The target is a ThiS family protein from Acidilobus, and the sequence shown may be one domain of it: MGKVKVKFLGYIADLAGASEAEVDVEGEARVEDIAPVIRKLRRSDYVLLVDGKGAEPNTPVRPGSVVVILPETGGG

The starting binder is a nanobody, with both chains numbered sequentially from their first residue: QVQLQESGGGLVQAGGSLRLSCKASGITVSTYLMTWYRQAPGKERELVALITRGGYADTVDSVKGRFTISRDNVQNTVYLEMNNLKPEDTAVYYCNALNTSSHVNYWGQGTQVTVSS

The two are predicted to dock like this:
């Protein structure tokens, strides 16, 4: 059992209700289960990173990982 | 062959400014997630700033308001403009290009930034 840290950037933080979250995970979980906010979004609207590497909604994550979820388009 | 070449690092006094460049060859920066990371001695490499294919740009909280990432698609170069530098910004700065579909990424060799008090 351990924690996964999730960082929500841009407007995704508003949708998630926080800019960060810590989620308890036993073994491993999928990104979309840890951060269900992405189910509200089209896949083309966001990017997923797990520990700095590209990821997908079904990517497994383990305790100690950092997940970053960010908009594909927006302010710049 | 893909190469990312960082430049623009150096020694600067606290409060000063630097602009880092990441010139890419073998890829087109506008089709990648371009990210700056940094690693200070004895610490893990940490995210600093990113710019997506679609133009979303952001920085982490610790440098928000002081650092700006931008992209020049004609020069195939990504920049990190660093203002009001602090000793805690001292690190090797790395450029990363990530293909968000294939998950293949490329790293530069890094450029040293040293901020003296």
């Amino acid at each position: 059992m351990g924690k996964v840290k999730v960082k929500f950037l841009g407007y995704i933080a508003d949708l998630a209700g926080a800019s960060e979250a810590e989620v308890d995970v036993e073994g491993e979980a999928r990104v979309e289960d840890i951060a269900p906010v992405i189910r509200k979004l089209r896949r083309s609207d966001y990017v997923l990173l797990v520990d700095g590497k590209g990821a997908e909604p079904n990517t497994p994550v383990r305790p100690g990982s950092v997940v970053v979820i960010l908009p594909e388009t927006g302010g710049g | 062959q893909v190469q990312l070449q960082e430049s623009g690092g150096g020694l600067v006094q606290a409060g000063g400014s630097l602009r880092l460049s990441c010139k890419a060859s073998g890829i087109t920066v506008s089709t990648y997630l371009m990210t700056w990371y940094r690693q200070a001695p004895g610490k893990e490499r940490e995210l600093v700033a990113l710019i997506t294919r679609g133009g979303y740009a952001d920085t982490v909280d610790s440098v928000k308001g002081r650092f700006t990432i931008s992209r020049d698609n004609v020069q195939n170069t990504v920049y990190l403009e660093m203002n009001n530098l602090k000793p805690e910004d001292t690190a090797v700065y790395y450029c990363n290009a990530l293909n968000t579909s294939s998950h293949v990424n490329y790293w530069g060799q890094g450029t040293q930034v040293t901020v003296s008090s």

Every structure and every binding result described here comes from computation; none of it has been measured.

Against the target, the H103N form is predicted to perform on a par with the starting design, the first incumbent. Residue 103 sits in CDR3. The original His103 hydrogen-bonds to the backbone of the target's Gly54 and to the target's Glu56, and also touches Ala55. Asn103 keeps the Gly54 backbone bond but gives up Glu56 and Ala55, resting against the target's Lys53 and Gly54 instead. The shared backbone bond may be why so little changes. The incumbent stays.

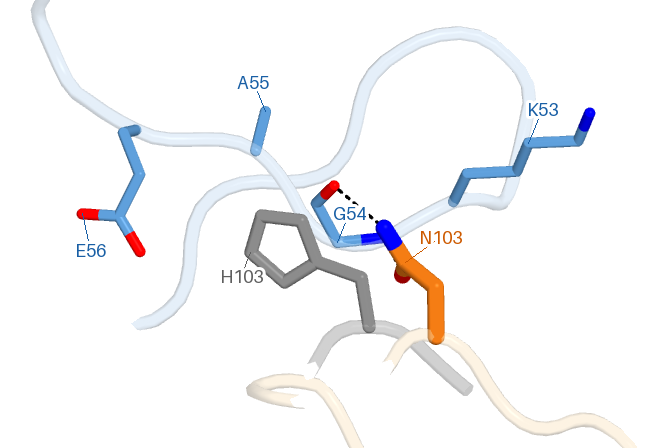
Close-up of H103N, with the old side chain in gray, the new one in orange and the target's Lys53, Gly54, Ala55 and Glu56 in blue. Each close-up shows one of several predicted models, with close polar atoms joined by dashes; only those that persist from model to model count as bonds in the text.

Under T52K, the predicted affinity of this binder moves sharply downward. Thr52, in CDR2, is a small polar residue that lies against the target's Glu72 and hydrogen-bonds to its backbone. The model cannot place Lys52 reliably, so that bond is no longer seen. Lysine's positive charge might seem a good match for acidic Glu72, but no such pairing appears. The substitution is dropped.

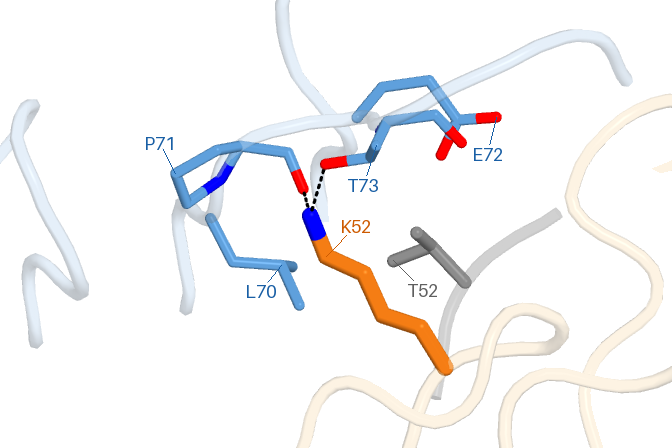
Close-up of T52K, with the target's Leu70, Pro71, Glu72 and Thr73 drawn.

Due to L33I and G54E, made together, the interaction is predicted to be badly undermined. Leu33, in CDR1, rests on the target's Leu49; Ile33 shifts to the target's Val47. In CDR2, Gly54 makes only glancing contact with the target, while Glu54 reaches the target's Thr73. Elsewhere, the binder's Tyr56 loses the target's Leu9 and Leu70, and His103 loses its bond to the Gly54 backbone. Glu54 also brings negative charge near the target's acidic Glu72, a plausible handicap, but the pair cannot be untangled here. Neither change is kept.

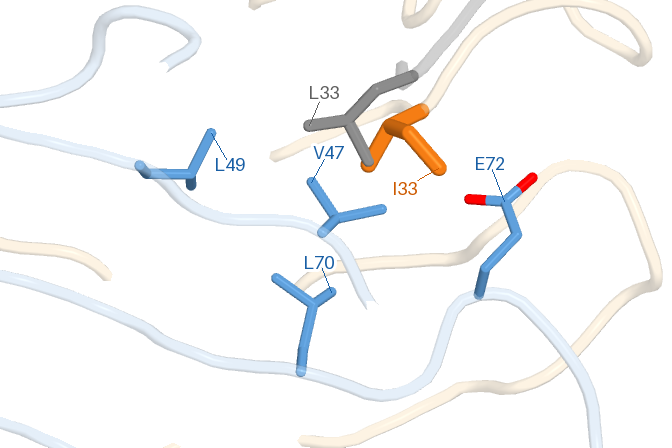
Close-up of L33I, with the target's Val47, Leu49, Leu70 and Glu72 drawn.

Benchmarked against the incumbent, the Y56M variant ranks about equally for predicted binding. Tyr56, in CDR2, spreads over the target's Leu9, Gly10, Leu70, Pro71 and Thr73, and hydrogen-bonds to the Gly10 backbone. Met56 keeps only Pro71. Nearby binder residues seem to compensate: Asp58 picks up Leu9 and the Gly10 backbone bond, and Leu33 reaches Leu70, although Thr52 loses its bond to Glu72. The incumbent keeps its tyrosine.

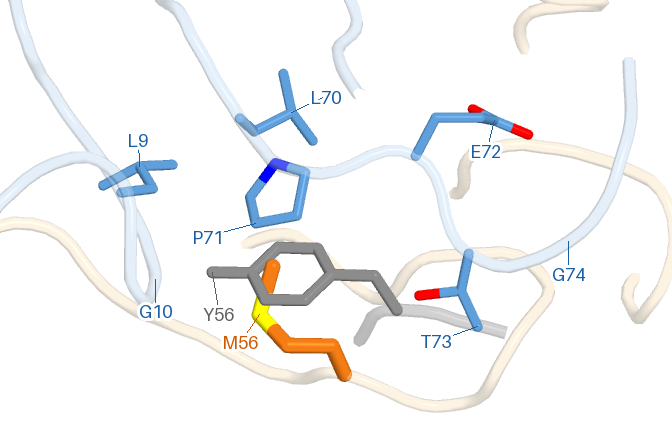
Close-up of Y56M, with the target's Leu9, Gly10, Leu70, Pro71, Glu72, Thr73 and Gly74 drawn.

Honestly, the G54Q and H103V double mutant looks like a big step backward in the predictions. In CDR2, Gln54 gains contact with the target's Glu72 and Thr73 where glycine had little. In CDR3, Val103 still touches the target's Gly54 but cannot form the side-chain hydrogen bonds that His103 makes to Gly54 and Glu56. That loss may well matter, though the double change leaves the blame unassigned. Both are discarded.

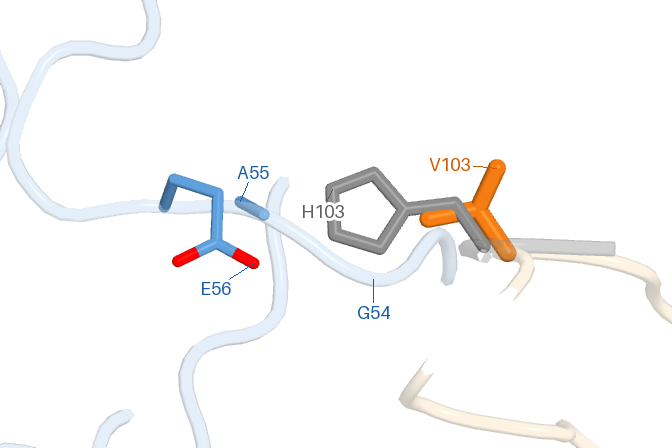
Close-up of H103V, with the target's Gly54, Ala55 and Glu56 drawn.

Against the incumbent, L33I alone is predicted to leave the nanobody a far poorer binder. As in the earlier pair, the CDR1 side chain moves from the target's Leu49 to Val47, and the binder's Thr100 loses its own contact with Val47. Leucine and isoleucine are equally greasy and the same size, so only the side chain's shape differs. The contacts show a shift but don't explain so large a drop. Leu33 stays.

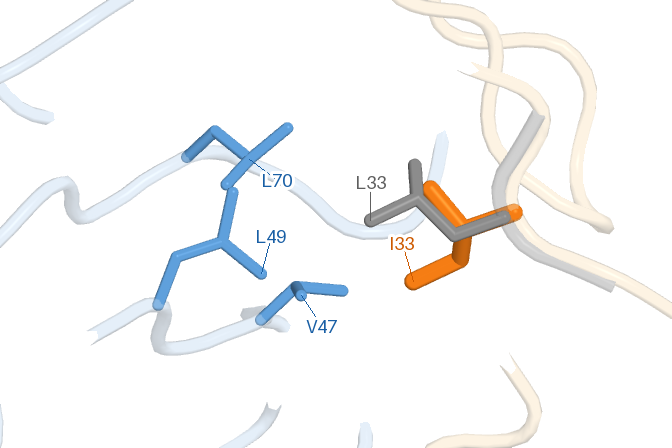
Close-up of L33I, with the target's Val47, Leu49 and Leu70 drawn.

Against the target, the form carrying L33N and G55S is predicted to perform far worse than the incumbent. Leu33 had been resting on the target's Leu49, whereas the model finds no reliable position for Asn33. Gly55, in CDR2, only grazes the target's Glu72, and Ser55 is just as poorly placed. A polar side chain probably suits the greasy patch under position 33 badly, but G55S was not tested separately. Neither is carried forward.

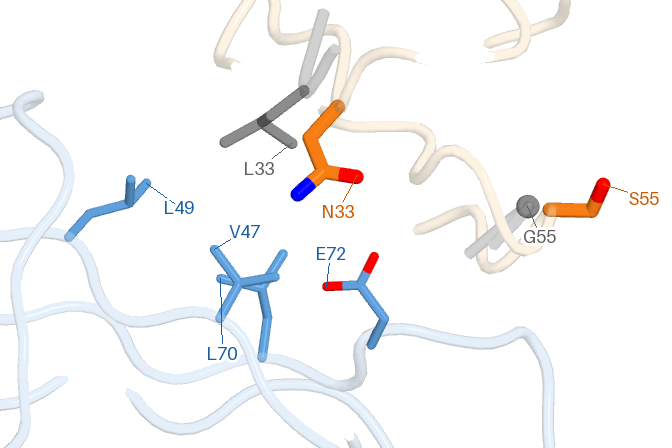
Close-up of L33N and G55S, with the target's Val47, Leu49, Leu70 and Glu72 drawn.

Under L98E, the predicted affinity moves downward. Leu98, in CDR3, sits against the target's Gly54. Glu98 instead hydrogen-bonds to that glycine's backbone, and the binder's Tyr37 gains a bond to the Gly52 backbone. In exchange, Leu33 loses the target's Leu49 and His103 loses its bond to Gly54. The new polar contacts apparently don't repay what is lost around them. Leu98 remains.

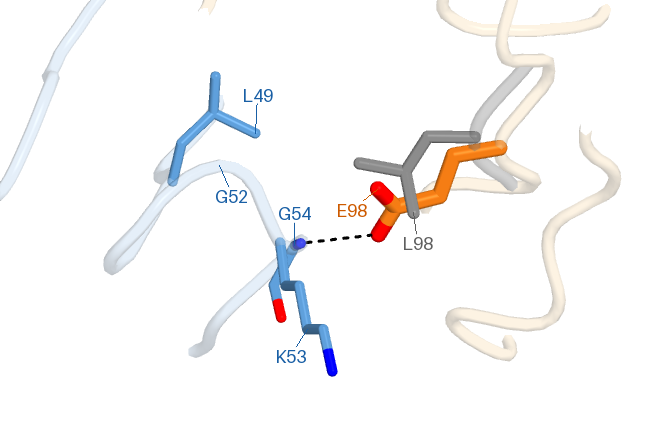
Close-up of L98E, with the target's Leu49, Gly52, Lys53 and Gly54 drawn.

Due to G54R, the interaction is predicted to be reinforced. Gly54 in CDR2 has no side chain with which to reach the target. Arg54 lies along the target's Glu72 and Thr73 and hydrogen-bonds to the backbone of Ser44. Its positive charge beside acidic Glu72 is a likely advantage. This candidate becomes the incumbent, and Arg54 is carried forward.

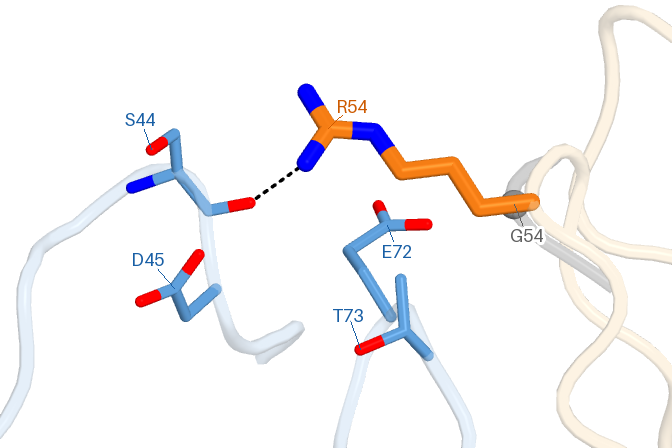
Close-up of G54R, with the target's Ser44, Asp45, Glu72 and Thr73 drawn.

Benchmarked against the new incumbent, the T52H variant ranks far lower for predicted binding. Thr52's hydrogen bond to the Glu72 backbone disappears, and the bulkier His52 makes only slight contact with the target's Pro71, Glu72 and Thr73. The neighbors suffer too: the binder's Arg54 comes away from Glu72, and Tyr56 loses Gly10. Leu33 gains Leu70, but that seems a poor trade. Thr52 is retained.

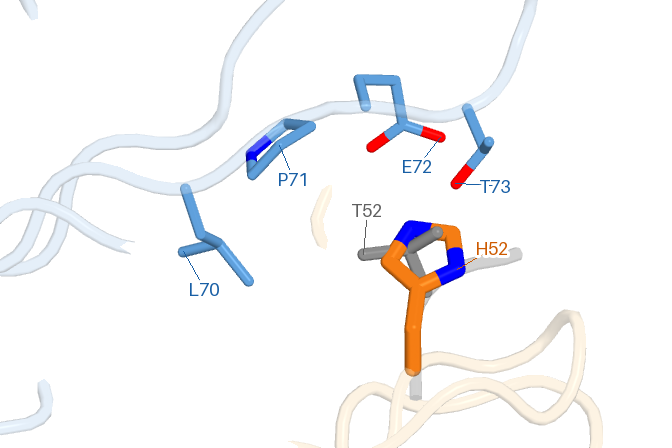
Close-up of T52H, with the target's Leu70, Pro71, Glu72 and Thr73 drawn.

Honestly, the G55F mutant looks like a wash in the predictions. The large aromatic ring does little more at this CDR2 position than glycine did, brushing the target's Glu72 and Gly74. The binder's Arg54 does gain a backbone-to-backbone hydrogen bond with Gly74. Position 55 probably sits too far to the side for added bulk to find much surface. Gly55 stays for now.

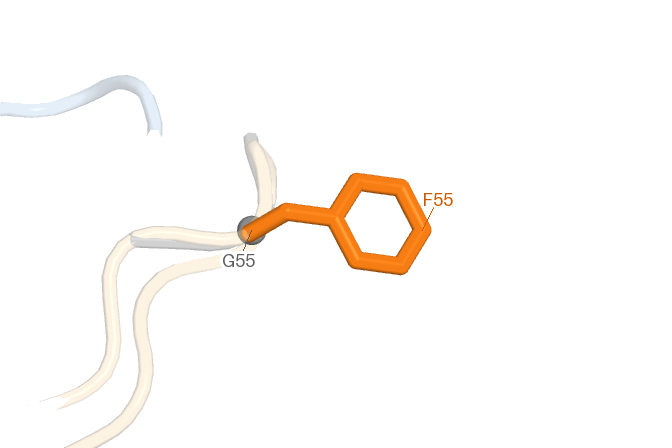
Close-up of G55F, where no target residue is close enough to be drawn.

Against the incumbent, L33S and T52D together are predicted to leave the nanobody a far poorer binder. Leu33 had touched the target's Leu49, and Thr52 had bonded to the Glu72 backbone; the model places neither Ser33 nor Asp52 with any confidence. Asp52 would also set a negative charge near acidic Glu72, which is unlikely to help. The two effects can't be separated, and both substitutions are rejected.

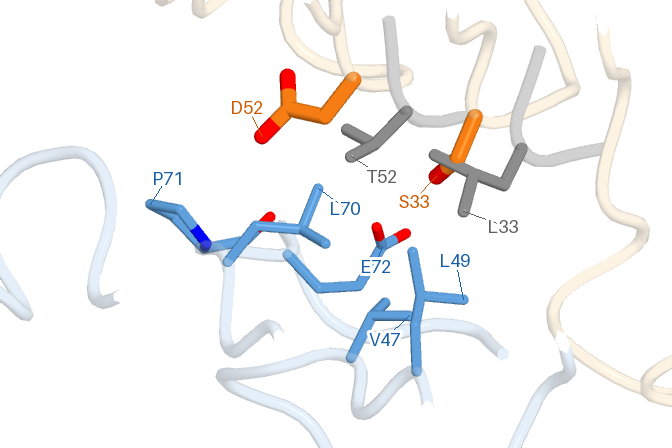
Close-up of T52D and L33S, with the target's Val47, Leu49, Leu70, Pro71 and Glu72 drawn.

Against the target, the Y56F form is predicted to perform better than the incumbent. The only difference is the hydroxyl, and with it goes the hydrogen bond to the Gly10 backbone. Phe56 keeps every other contact, covering the target's Leu9, Gly10, Leu70, Pro71, Thr73 and Gly74. A purely greasy ring may suit this largely nonpolar patch better. Phe56 joins Arg54 in the new incumbent.

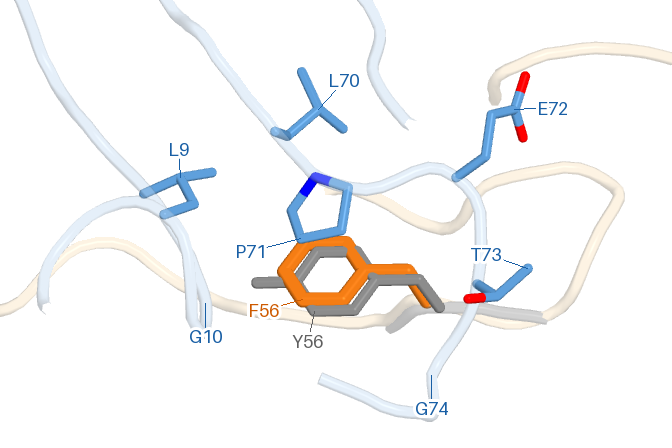
Close-up of Y56F, with the target's Leu9, Gly10, Leu70, Pro71, Glu72, Thr73 and Gly74 drawn.

Under R53P and N105Q, the predicted affinity moves upward. In CDR2, Arg53 had formed a salt bridge with the target's Glu72, while Pro53 makes no steady contact with the target. In CDR3, Gln105 preserves the hydrogen bond that Asn105 made to the Gly52 backbone. The contacts don't explain the gain, since a salt bridge is lost and nothing visible replaces it, and neither change can claim the credit. Both are carried forward in a new incumbent.

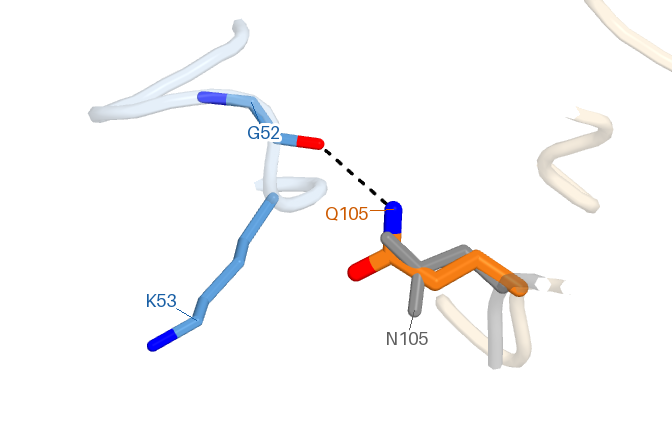
Close-up of N105Q, with the target's Gly52 and Lys53 drawn.

Due to L98M and T100N, the interaction is predicted to be undermined. Both lie in CDR3, and on paper both gain: Met98 touches the target's Leu49 as well as Gly54, and Asn100 keeps Val47 while adding a hydrogen bond to Glu72. The extra contacts bring no predicted benefit, and the model gives no clear reason. Leu98 and Thr100 are kept.

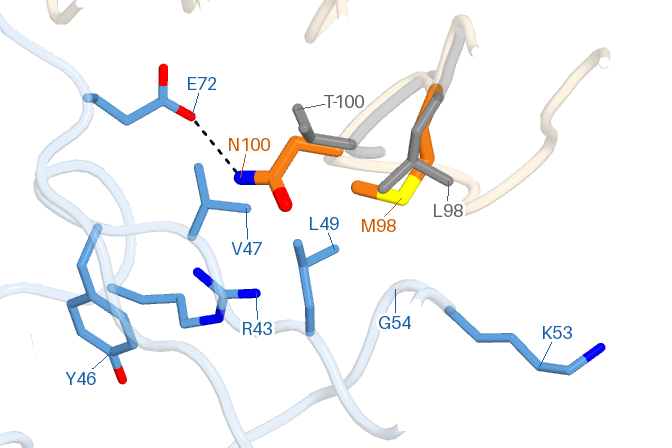
Close-up of T100N and L98M, with the target's Arg43, Tyr46, Val47, Leu49, Lys53, Gly54 and Glu72 drawn.

Benchmarked against the incumbent, the variant with G55N and H103N ranks higher for predicted binding. Asn55 still only skims the target's Glu72 and Gly74, but the neighboring Arg54 gains a backbone-to-backbone bond with Gly74. Asn103 holds the Gly54 backbone and touches Lys53, giving up Glu56 and Ala55; the binder's Leu98 also moves from Gly54 to Lys53. H103N alone made little difference in the starting design, so the gain may come from Asn55, the pairing or the changed background. Both are carried forward.

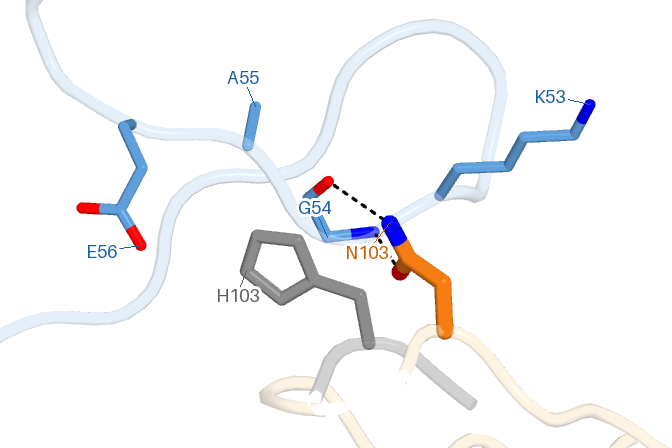
Close-up of H103N, with the target's Lys53, Gly54, Ala55 and Glu56 drawn.

Honestly, the mutant with R54G and N99D looks like a big step backward in the predictions. Gly54 keeps the backbone bond to the target's Gly74 but loses the side-chain contacts with Glu72 and Thr73. Asn99, in CDR3, had no steady contact with the target, and neither does Asp99. The binder's Asp61 also ends up near the target's Glu20, a pairing of like charges. Losing arginine is a reasonable suspect, though N99D was not tested alone. Both revert.

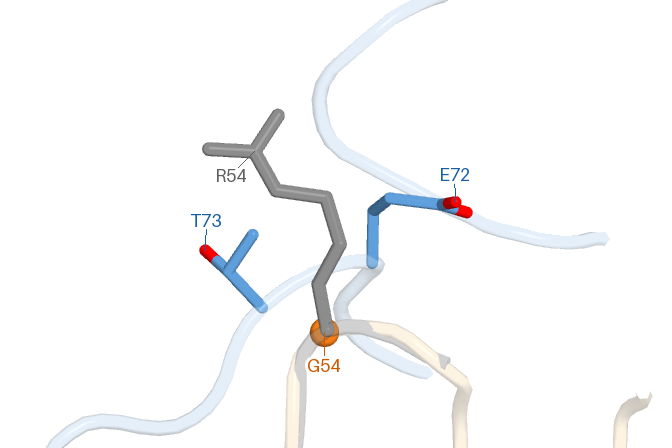
Close-up of R54G, with the target's Glu72 and Thr73 drawn.

Against the incumbent, N103L is predicted to leave the nanobody a far poorer binder. Leu103 touches the target's Gly54, Ala55 and Glu56, but it cannot make Asn103's side-chain hydrogen bond to the Gly54 backbone. The binder's Asp58 and Asp61 also lose their bonds to Gly10 and Ser19. A greasy side chain probably cannot replace a polar one here. Asn103 stays.

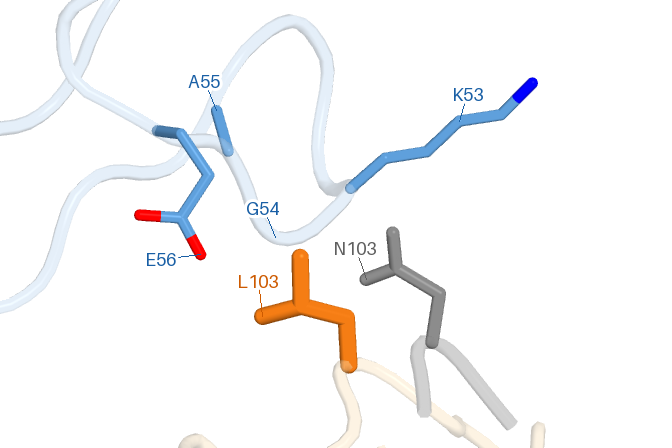
Close-up of N103L, with the target's Lys53, Gly54, Ala55 and Glu56 drawn.

Against the target, the T52R form is predicted to perform far worse than the incumbent. Thr52's bond to the Glu72 backbone gives way to contact with the target's Leu70 and a bond to the Pro71 backbone. Meanwhile the binder's Arg54 loses Glu72, Thr73 and Gly74. The long side chain may be crowding its neighbor. Thr52 is kept.

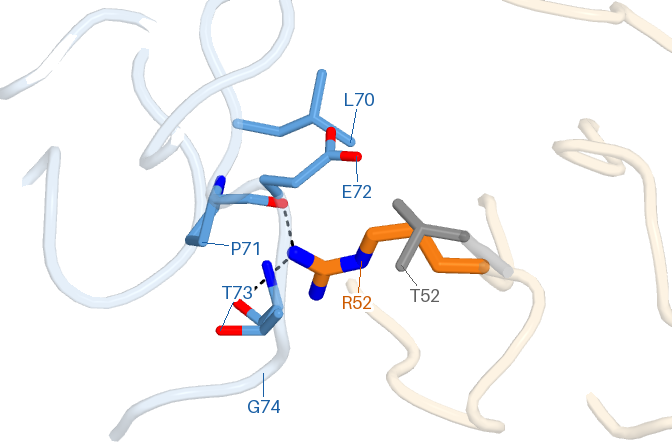
Close-up of T52R, with the target's Leu70, Pro71, Glu72, Thr73 and Gly74 drawn.

The overall best is therefore the candidate that brought in G55N and H103N on top of G54R, Y56F, R53P and N105Q. It is predicted to bind far better than the starting design: QVQLQESGGGLVQAGGSLRLSCKASGITVSTYLMTWYRQAPGKERELVALITPRNFADTVDSVKGRFTISRDNVQNTVYLEMNNLKPEDTAVYYCNALNTSSNVQYWGQGTQVTVSS

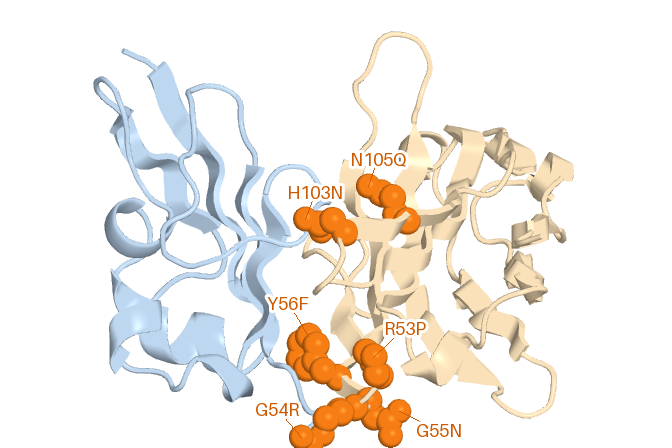
The whole final complex, with the target in pale blue, the binder in pale orange and the side chains that differ from the start as orange spheres.

What does this target want from a binder? The predictions favor a greasy center with polar contacts around it. Position 33 calls for leucine against the target's Leu49: isoleucine alone is costly, and the polar replacements fared badly too, though always alongside another change. Position 56 favors a phenylalanine ring over Leu9, Leu70 and Pro71, with no need for tyrosine's hydroxyl.

Position 52 wants a small polar threonine bonded to the Glu72 backbone. Lysine, histidine and arginine all fail there, and aspartate fails in a pair. Position 54 favors arginine beside Glu72 and Thr73; glutamate and glutamine appeared only in losing pairs, so the case against them is weaker. Position 103 needs a side chain that can hydrogen-bond to the Gly54 backbone, as asparagine and histidine do, and leucine should be avoided. Position 98 is best left as leucine, with glutamate clearly worse and methionine tested only in a pair.

The roles of Pro53, Asn55 and Gln105 remain open, because each arrived with a partner. The broader lesson is that a new contact is not always a gain: several losing candidates added contacts while disturbing ones already in place.